Scientist: The target is an ACT domain-containing protein from Nitrososphaerota: MSRRRLLVRLSNSYEAVLKLLLFAKQGRISLRELHLKSDDDEISAEMVVEAPPEKVDWFVKKASGSPIVIECRSLE

The starting antibody Fv, numbered sequentially along each chain, is: VH: EVQLQQSGPELVKPGASVKISCKASGYTDTMVFIHWVKQSHGKSLEWVGYTYASWRHTGYNQKFKSKATLTLDNSSRTAYMELRSLTSEDSAVYYCVRSYPALPFSKRDYWGQGTTLTVSS VL: DIKMTQSPSSMYASLGERVTITCKASQGIRNFLSWFQQKPGKSPKTLIYRATKLKDGVPSRFSGSGSGQDYSLTISSLEYEDMGIYYCLQTHELPATFGAGTKLELK

The predicted pose of the binder on its target:
Amino acid sequence: MSRRRLLVRLSNSYEAVLKLLLFAKQGRISLRELHLKSDDDEISAEMVVEAPPEKVDWFVKKASGSPIVIECRSLE
Amino acid sequence: EVQLQQSGPELVKPGASVKISCKASGYTDTMVFIHWVKQSHGKSLEWVGYTYASWRHTGYNQKFKSKATLTLDNSSRTAYMELRSLTSEDSAVYYCVRSYPALPFSKRDYWGQGTTLTVSS
Amino acid sequence: DIKMTQSPSSMYASLGERVTITCKASQGIRNFLSWFQQKPGKSPKTLIYRATKLKDGVPSRFSGSGSGQDYSLTISSLEYEDMGIYYCLQTHELPATFGAGTKLELK
Repeated sequence: MSRRRLLVRLSNSYEAVLKLLLFAKQGRISLRELHLKSDDDEISAEMVVEAPPEKVDWFVKKASGSPIVIECRSLE
Repeated sequence: EVQLQQSGPELVKPGASVKISCKASGYTDTMVFIHWVKQSHGKSLEWVGYTYASWRHTGYNQKFKSKATLTLDNSSRTAYMELRSLTSEDSAVYYCVRSYPALPFSKRDYWGQGTTLTVSS
Repeated sequence: DIKMTQSPSSMYASLGERVTITCKASQGIRNFLSWFQQKPGKSPKTLIYRATKLKDGVPSRFSGSGSGQDYSLTISSLEYEDMGIYYCLQTHELPATFGAGTKLELK
């Protein structure tokens, strides 16, 4: 189990947020905090998650490969 | 709308330390990165590192990890870069860059005016 | 570290001319590339982010293109105020790395 802080940039749509959460569910990621902020064309997400490192890595790869995710990065 | 004011020029001796400040004015949010960039005379730009304000998390370019310490005071909206054990190779113009909501550099980034550091014996 | 090779290192161009500056990354960077303009004695100014997106307030004569490892900045019709040094920056992997710059001079 590791606690990871992730920054995600999404298209500004309900669909993008829902897809991000579905990826977390599929990866069995325990979501501790989620903070969302939108502007004209993007949504920024702060995610604090808890999961085994390999599941977090899978989630980051999955999100980064999705067209509705502009950017997904782990801050250590 | 967002403006960054950096501390003034510094002339220091080798071996000393210096602390450069970068204060934000205007509307600000904690979901922002403050980056530091070094520009050496006649050379291209180098990324030093960042502080992410919401989590006060710092990340460093490995090249600068032993040279720089990055900190942030959220209450005063002021970022700091301390450079230690100064040599003539540290002489440069240093910029702070505030980017929102991205990591790094985005639709809404803002550059400070730069701080000139001269290390001279 | 990802190396950014910027070309040319300097160039001369006439008013109204179409100008193209290129950056090549040592590996794919997935359009995490920005372009900056720096005038003498001033801070850099962001022109383009995410390879192709124009920052608010930047004239539409500026455009960015490219993908993978190869990226370009184009000025469709050069104006006097466009003189300066142009830099690319990749942010795909940390450390973020800049190109060496292209000095654009009027002739």

Colleague: All structures and outcomes here are computed predictions, and none has been confirmed by experiment.

Scientist: VH M31, in CDR-H1, rests against target K37, S44 and E46. What does M31Y do?

Colleague: Predicted affinity is lower. The tyrosine hydrogen-bonds to target H35 but leaves S44, and two VL backbone hydrogen bonds to target R73 disappear. The rigid ring may shift the whole antibody.

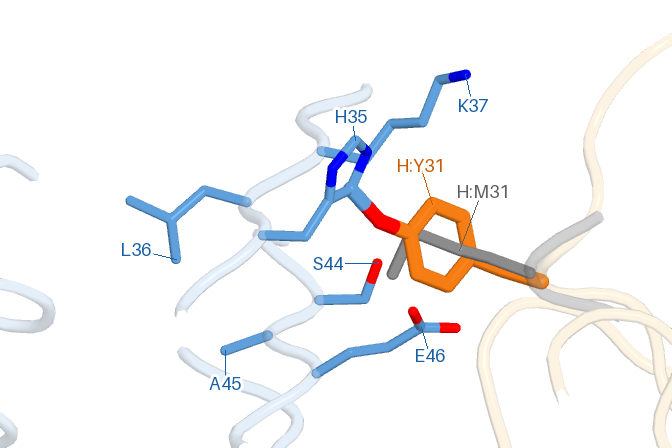
VH M31Y near target H35, K37, S44 and E46, with the old side chain gray, the new one orange and the target blue. The close-ups each come from a single predicted structure, whose polar contacts are dashed; the text follows the consensus of the predictions, so the two can differ.

Scientist: Next come VH W55Q, VH L103N and VL R50M. The tryptophan covers target R5, L7, E46 and L75, the leucine meets R73, and the arginine bonds to I70's backbone.

Colleague: Predicted affinity falls sharply, and no reliable binding pose emerges. Losing nonpolar surface could matter, but the edits can't be separated.

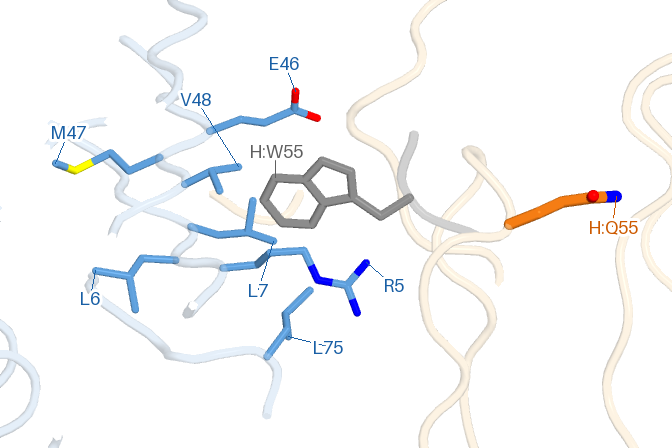
VH W55Q overlaid on the working design's pose, near target R5, L7, E46 and L75.

Scientist: What about VH S54G and A102P with VL R30S and Y49H? The first three positions touch target E46, R9 and S64 respectively, while the framework tyrosine has no steady contact.

Colleague: This candidate has lower predicted affinity. The proline reaches target L7, R9, E71 and R73, but the hydrogen bonds to E46 and S64 from the edited positions go, perhaps outweighing that packing.

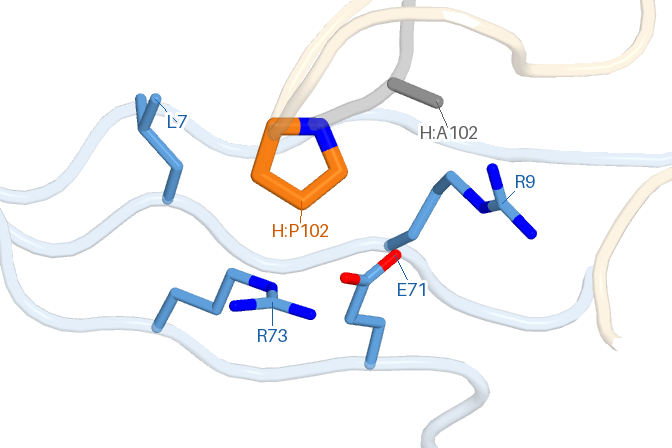
VH A102P among target L7, R9, E71 and R73.

Scientist: Consider VH D29E, F33Y and Y52L. The aspartate pairs with target K37, both rings lie on L7, and the tyrosine also contacts L75 and hydrogen-bonds to E46.

Colleague: Predicted affinity is much lower, with the pose uncertain. Leucine cannot supply the tyrosine's hydrogen bond, which is one possible cause.

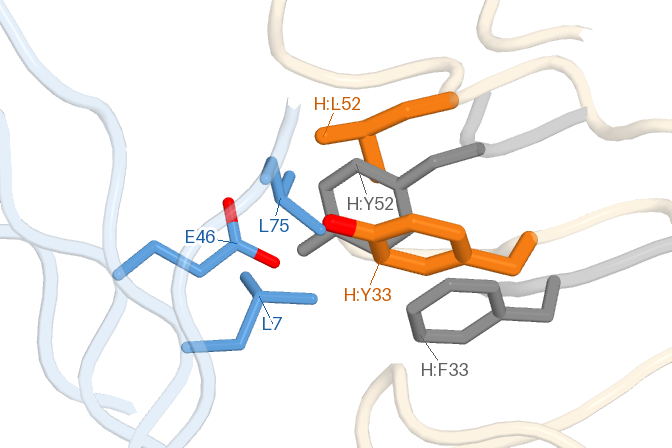
VH Y52L and F33Y beside target L7, E46 and L75.

Scientist: VH P104, in CDR-H3, makes no steady target contact. How does P104L fare?

Colleague: Predicted affinity is higher, so this becomes the working design. The leucine makes no steady contact either, but VH Y27 gains a hydrogen bond to target K37, and VH A102 reaches target L7. Removing proline may let the loop settle differently.

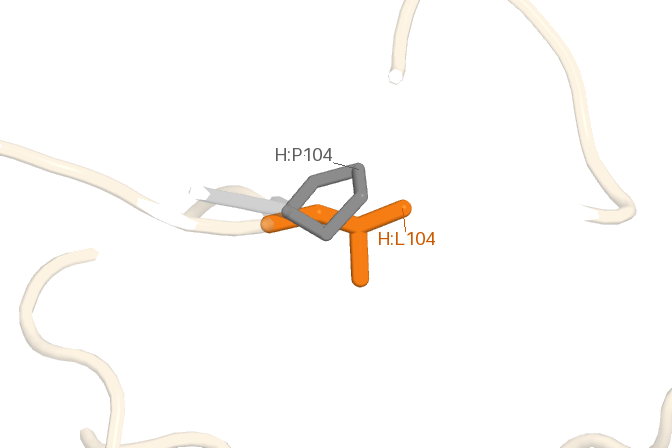
VH P104L, with no target residue close enough to draw.

Scientist: Take VH S99T, Y100R, A102P and S106G, all in CDR-H3. The tyrosine grazes target K37 and D39, the alanine touches L7, and neither serine has a steady partner.

Colleague: Predicted affinity rises, and all four carry forward. The arginine forms a salt bridge with target D39 despite nearby K37, and the proline fits against L7, V8, R9 and E71. VH P101 gains a backbone hydrogen bond to target R9. Charge pairing and closer packing plausibly help, though A102P also appeared in a losing candidate.

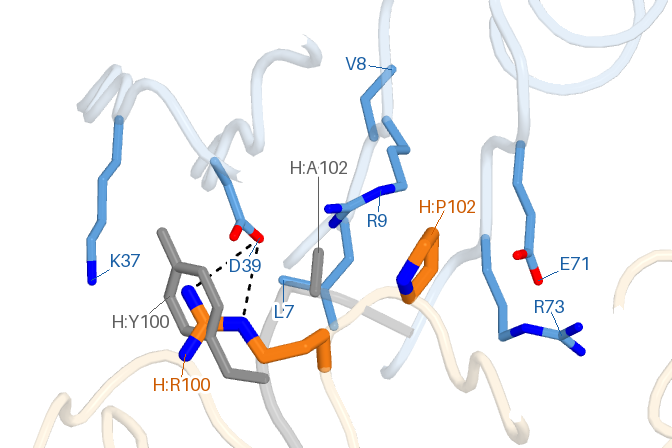
VH A102P and Y100R with target L7, V8, R9, K37, D39 and E71.

Scientist: Suppose we combine VH S54P, W55H and P102I with VL F32Y. The serine bonds to target E46, the tryptophan and proline flank L7, and the phenylalanine meets E71.

Colleague: Predicted affinity drops far below the working design's, leaving no trustworthy pose. Proline lacks serine's hydroxyl and histidine covers less than tryptophan, so CDR-H2 may lose its hold.

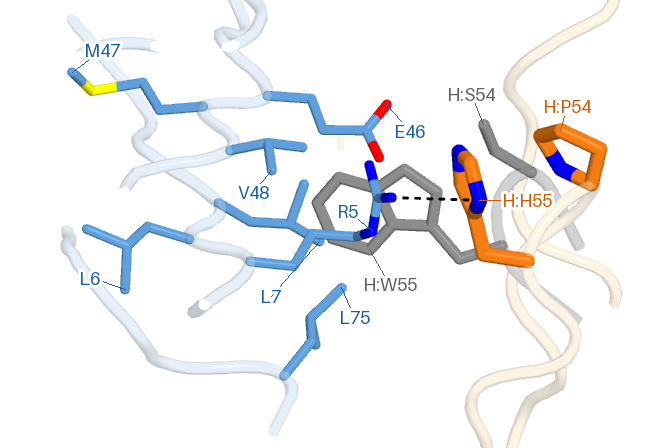
VH W55H and S54P near target R5, L7, E46 and L75.

Scientist: And VH D29N, R100Q and P101A with VL F32I? The originals contact target K37, D39, L7 and R9, and E71, in that order.

Colleague: Much lower predicted affinity. Both salt bridges vanish, the alanine keeps its backbone bond to target R9 but leaves L7, and the isoleucine loses E71. Neutral amides probably substitute poorly for those charges, although packing suffers too.

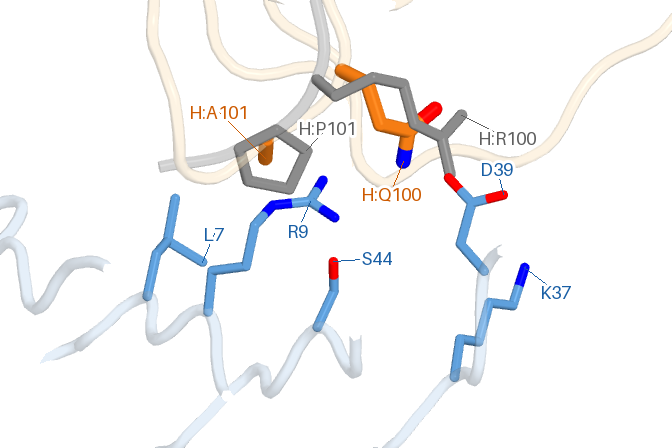
VH P101A and R100Q near target L7, R9, K37, D39 and S44.

Scientist: VL T91, in CDR-L3, hydrogen-bonds through its backbone to target R73. What happens with T91S?

Colleague: Predicted affinity is lower. That bond survives, and VH H57 trades contact with target R5 for a hydrogen bond to E76. The contacts don't clearly explain the loss.

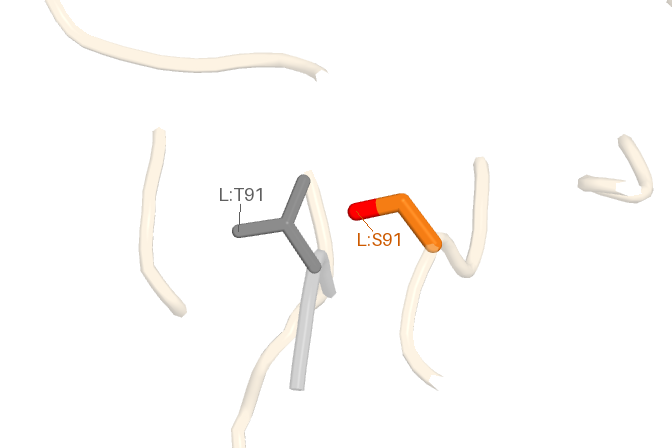
VL T91S, with no target residue within drawing range.

Scientist: Another candidate has VH Y52Q and H57Y with VL R30L. The tyrosine contacts target L7, E46 and L75, the histidine R5 and L75, and the arginine S64's backbone.

Colleague: Predicted affinity is far lower, and the antibody's placement is unreliable. Losing the VH Y52 ring is again a suspect.

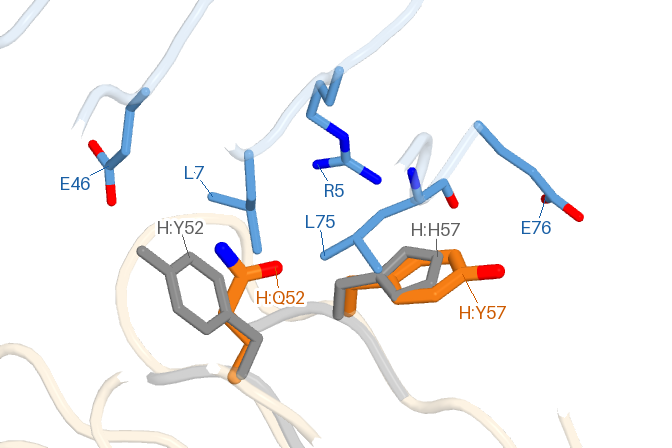
VH H57Y and Y52Q overlaid on the working design's pose, near target R5, L7, E46 and L75.

Scientist: What about VH Y52V alone, at that same site on target L7, E46 and L75?

Colleague: That suffices to lower predicted affinity steeply and leave no dependable pose. Tyrosine likely suits this mixed surface because its ring covers the leucines while its hydroxyl bonds to the glutamate. Valine is short and has no hydroxyl.

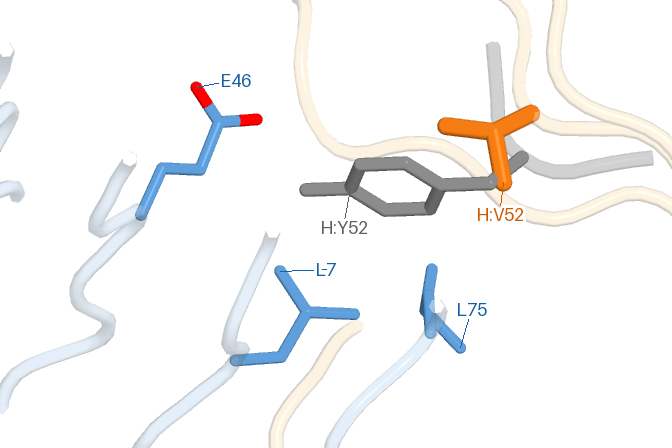
VH Y52V overlaid on the working design's pose, beside target L7, E46 and L75.

Scientist: VH L103 lies against target R73. How does L103K compare?

Colleague: Its predicted affinity is much lower, despite a new salt bridge to target E71. The R73 packing goes, along with the bond from VL H92 to that target arginine. A nonpolar neighbor probably suits it better than another positive charge.

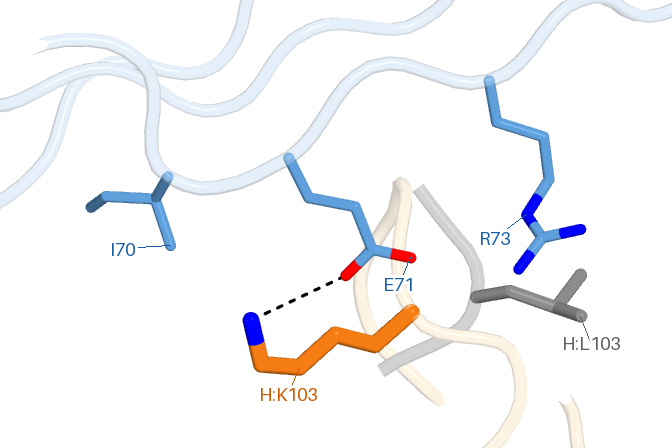
VH L103K near target I70, E71 and R73.

Scientist: Now VH L104D, K107P and R108K. The leucine brushes target R9, the lysine touches D40, and the arginine forms a salt bridge with D40.

Colleague: Predicted affinity is higher, making this the working design. The aspartate pairs with target R9 despite nearby E42, the new lysine keeps the D40 bridge, and the proline has no steady contact. VH R100 adds a bridge to target E42. This network of alternating charges may explain the gain, though no edit is isolated.

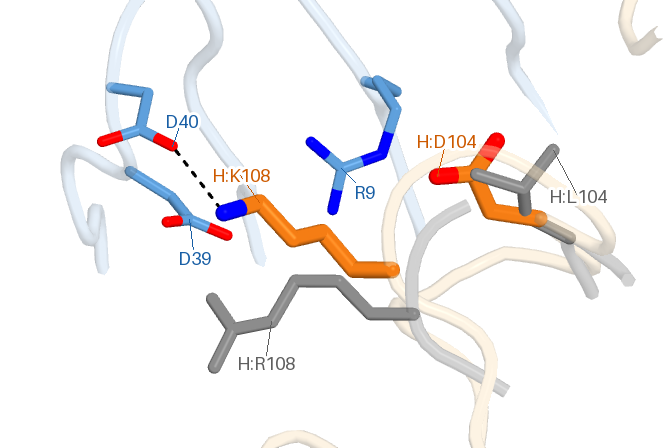
VH R108K and L104D with target R9, D39 and D40.

Scientist: Then VH M31F, R100Y, D104F and G106S? The methionine contacts target H35, K37, S44 and E46, the arginine pairs with D39 and E42, and the aspartate with R9. The glycine has no steady partner.

Colleague: Predicted affinity falls a long way. VH F31 keeps the methionine's partners, but the other new rings only skim the target. Losing their predecessors' salt bridges is a likely cause.

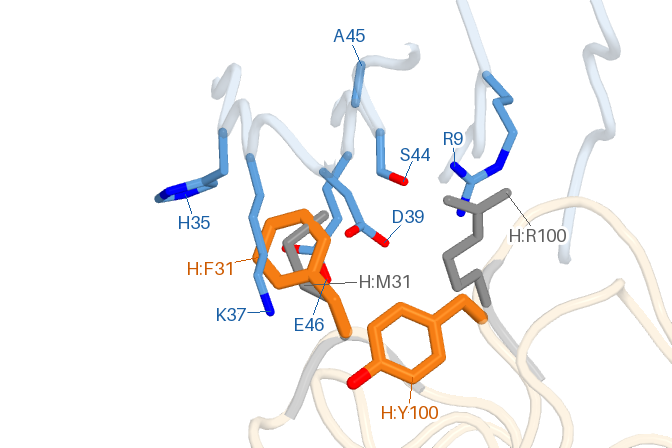
VH M31F and R100Y near target R9, H35, K37, D39 and E46.

Scientist: Consider VH Y52I, W55Y and D104E with VL F32L. Both VH rings cover target L7, E46 and L75, the aspartate pairs with R9, and the phenylalanine touches E71.

Colleague: Here predicted affinity is far lower. The target R9 and E71 contacts persist, and the new tyrosine hydrogen-bonds to E46, but neither CDR-H2 replacement reaches L7. Uncovering that leucine probably matters.

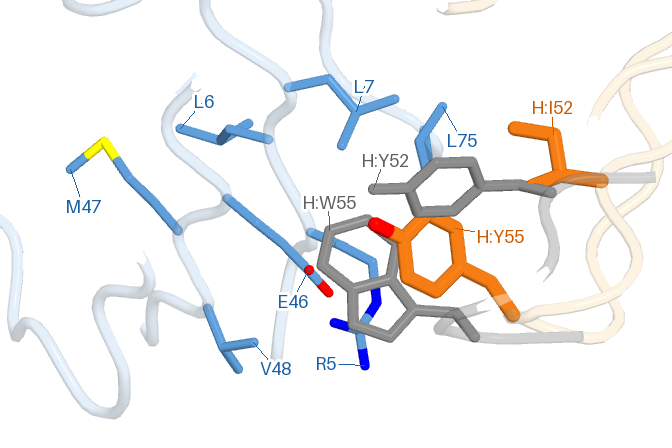
VH W55Y and Y52I beside target R5, L7, E46 and L75.

Scientist: What of VH H57Y, R100T and P102F with VL H92Y? The VH histidine touches target L75 and E76, the arginine D39, E42 and R9, and the proline L7, V8, E71 and R73. The VL histidine's backbone bonds to target R73.

Colleague: Predicted affinity declines sharply. The VH tyrosine keeps its partners and the phenylalanine packs broadly, but threonine loses both salt bridges. Backbone bonds to target R9 and R73 also go, suggesting that added bulk cannot replace these polar contacts.

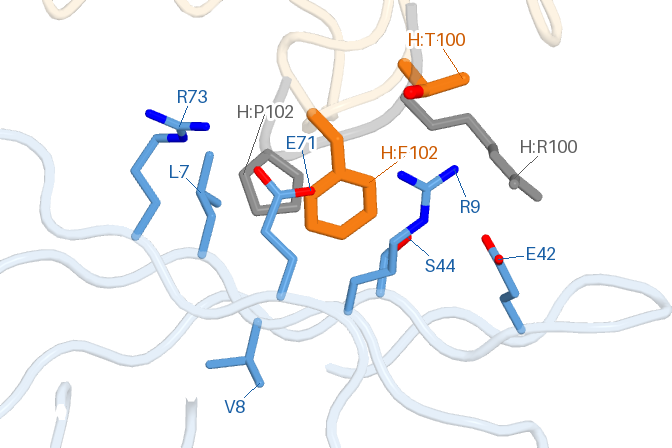
VH P102F and R100T near target L7, V8, R9, E42, E71 and R73.

Scientist: VL R50, in CDR-L2, pairs with target E42 and rests on I70, close to R9. What does R50K do?

Colleague: Predicted affinity is much lower, even with the charge retained. Lysine loses the target E42 bridge and only grazes I70. Arginine's longer reach and flat tip probably let it engage both.

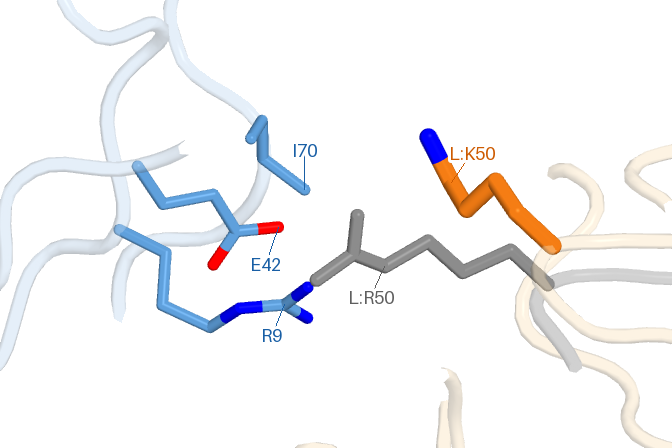
VL R50K near target R9, E42 and I70.

Scientist: Take VH M31K, S54K, W55D and P102A. The first three all contact target E46, the methionine also meets K37, and the tryptophan and proline touch L7.

Colleague: Predicted affinity is far lower, without a credible pose. Added charges and lost packing around target L7 could both contribute.

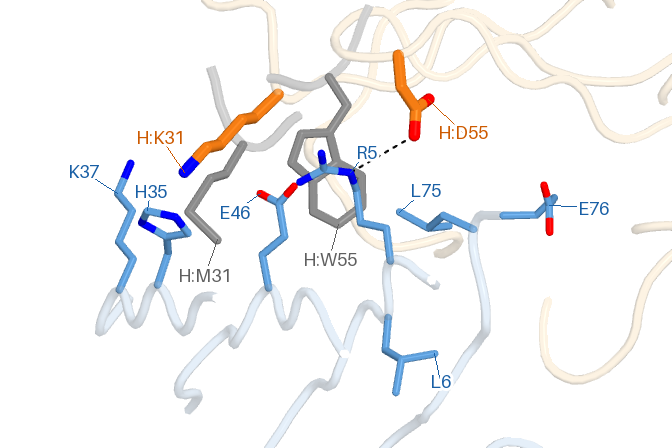
VH W55D and M31K near target R5, H35, K37, E46 and L75.

Scientist: Which design comes out best overall?

Colleague: The working design, with VH S99T, Y100R, A102P, P104D, S106G, K107P and R108K. Its modelled interface is confident, and its predicted affinity is far higher than at the start: VH: EVQLQQSGPELVKPGASVKISCKASGYTDTMVFIHWVKQSHGKSLEWVGYTYASWRHTGYNQKFKSKATLTLDNSSRTAYMELRSLTSEDSAVYYCVRTRPPLDFGPKDYWGQGTTLTVSS VL: DIKMTQSPSSMYASLGERVTITCKASQGIRNFLSWFQQKPGKSPKTLIYRATKLKDGVPSRFSGSGSGQDYSLTISSLEYEDMGIYYCLQTHELPATFGAGTKLELK

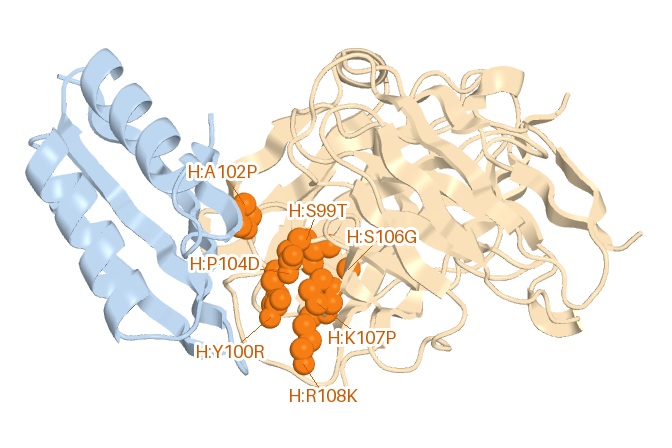
The final complex, with the target pale blue, the binder pale orange and side chains that differ from the start as orange spheres.

Scientist: So what does this target want from a binder?

Colleague: The predictions favor aromatic cover over target L7 and L75 from VH F33, Y52 and W55, with hydroxyls at VH Y52 and S54 bonding to target E46. Compact prolines at VH 101 and 102 lie against the target's L7–R9 strand, and nonpolar VH L103 rests on target R73.

Nearby, they favor matched charges: VH D29 for target K37, VH R100 for target D39 and E42, VH D104 for target R9, VH K108 for target D40, and VL R50 for target E42.

Single edits argue against valine at VH 52, tyrosine at VH 31, lysine at VH 103 or VL 50, and serine at VL 91. Less certainly, since the evidence comes from combined edits, the predictions disfavor shrinking VH W55 or removing the charge of VH R100.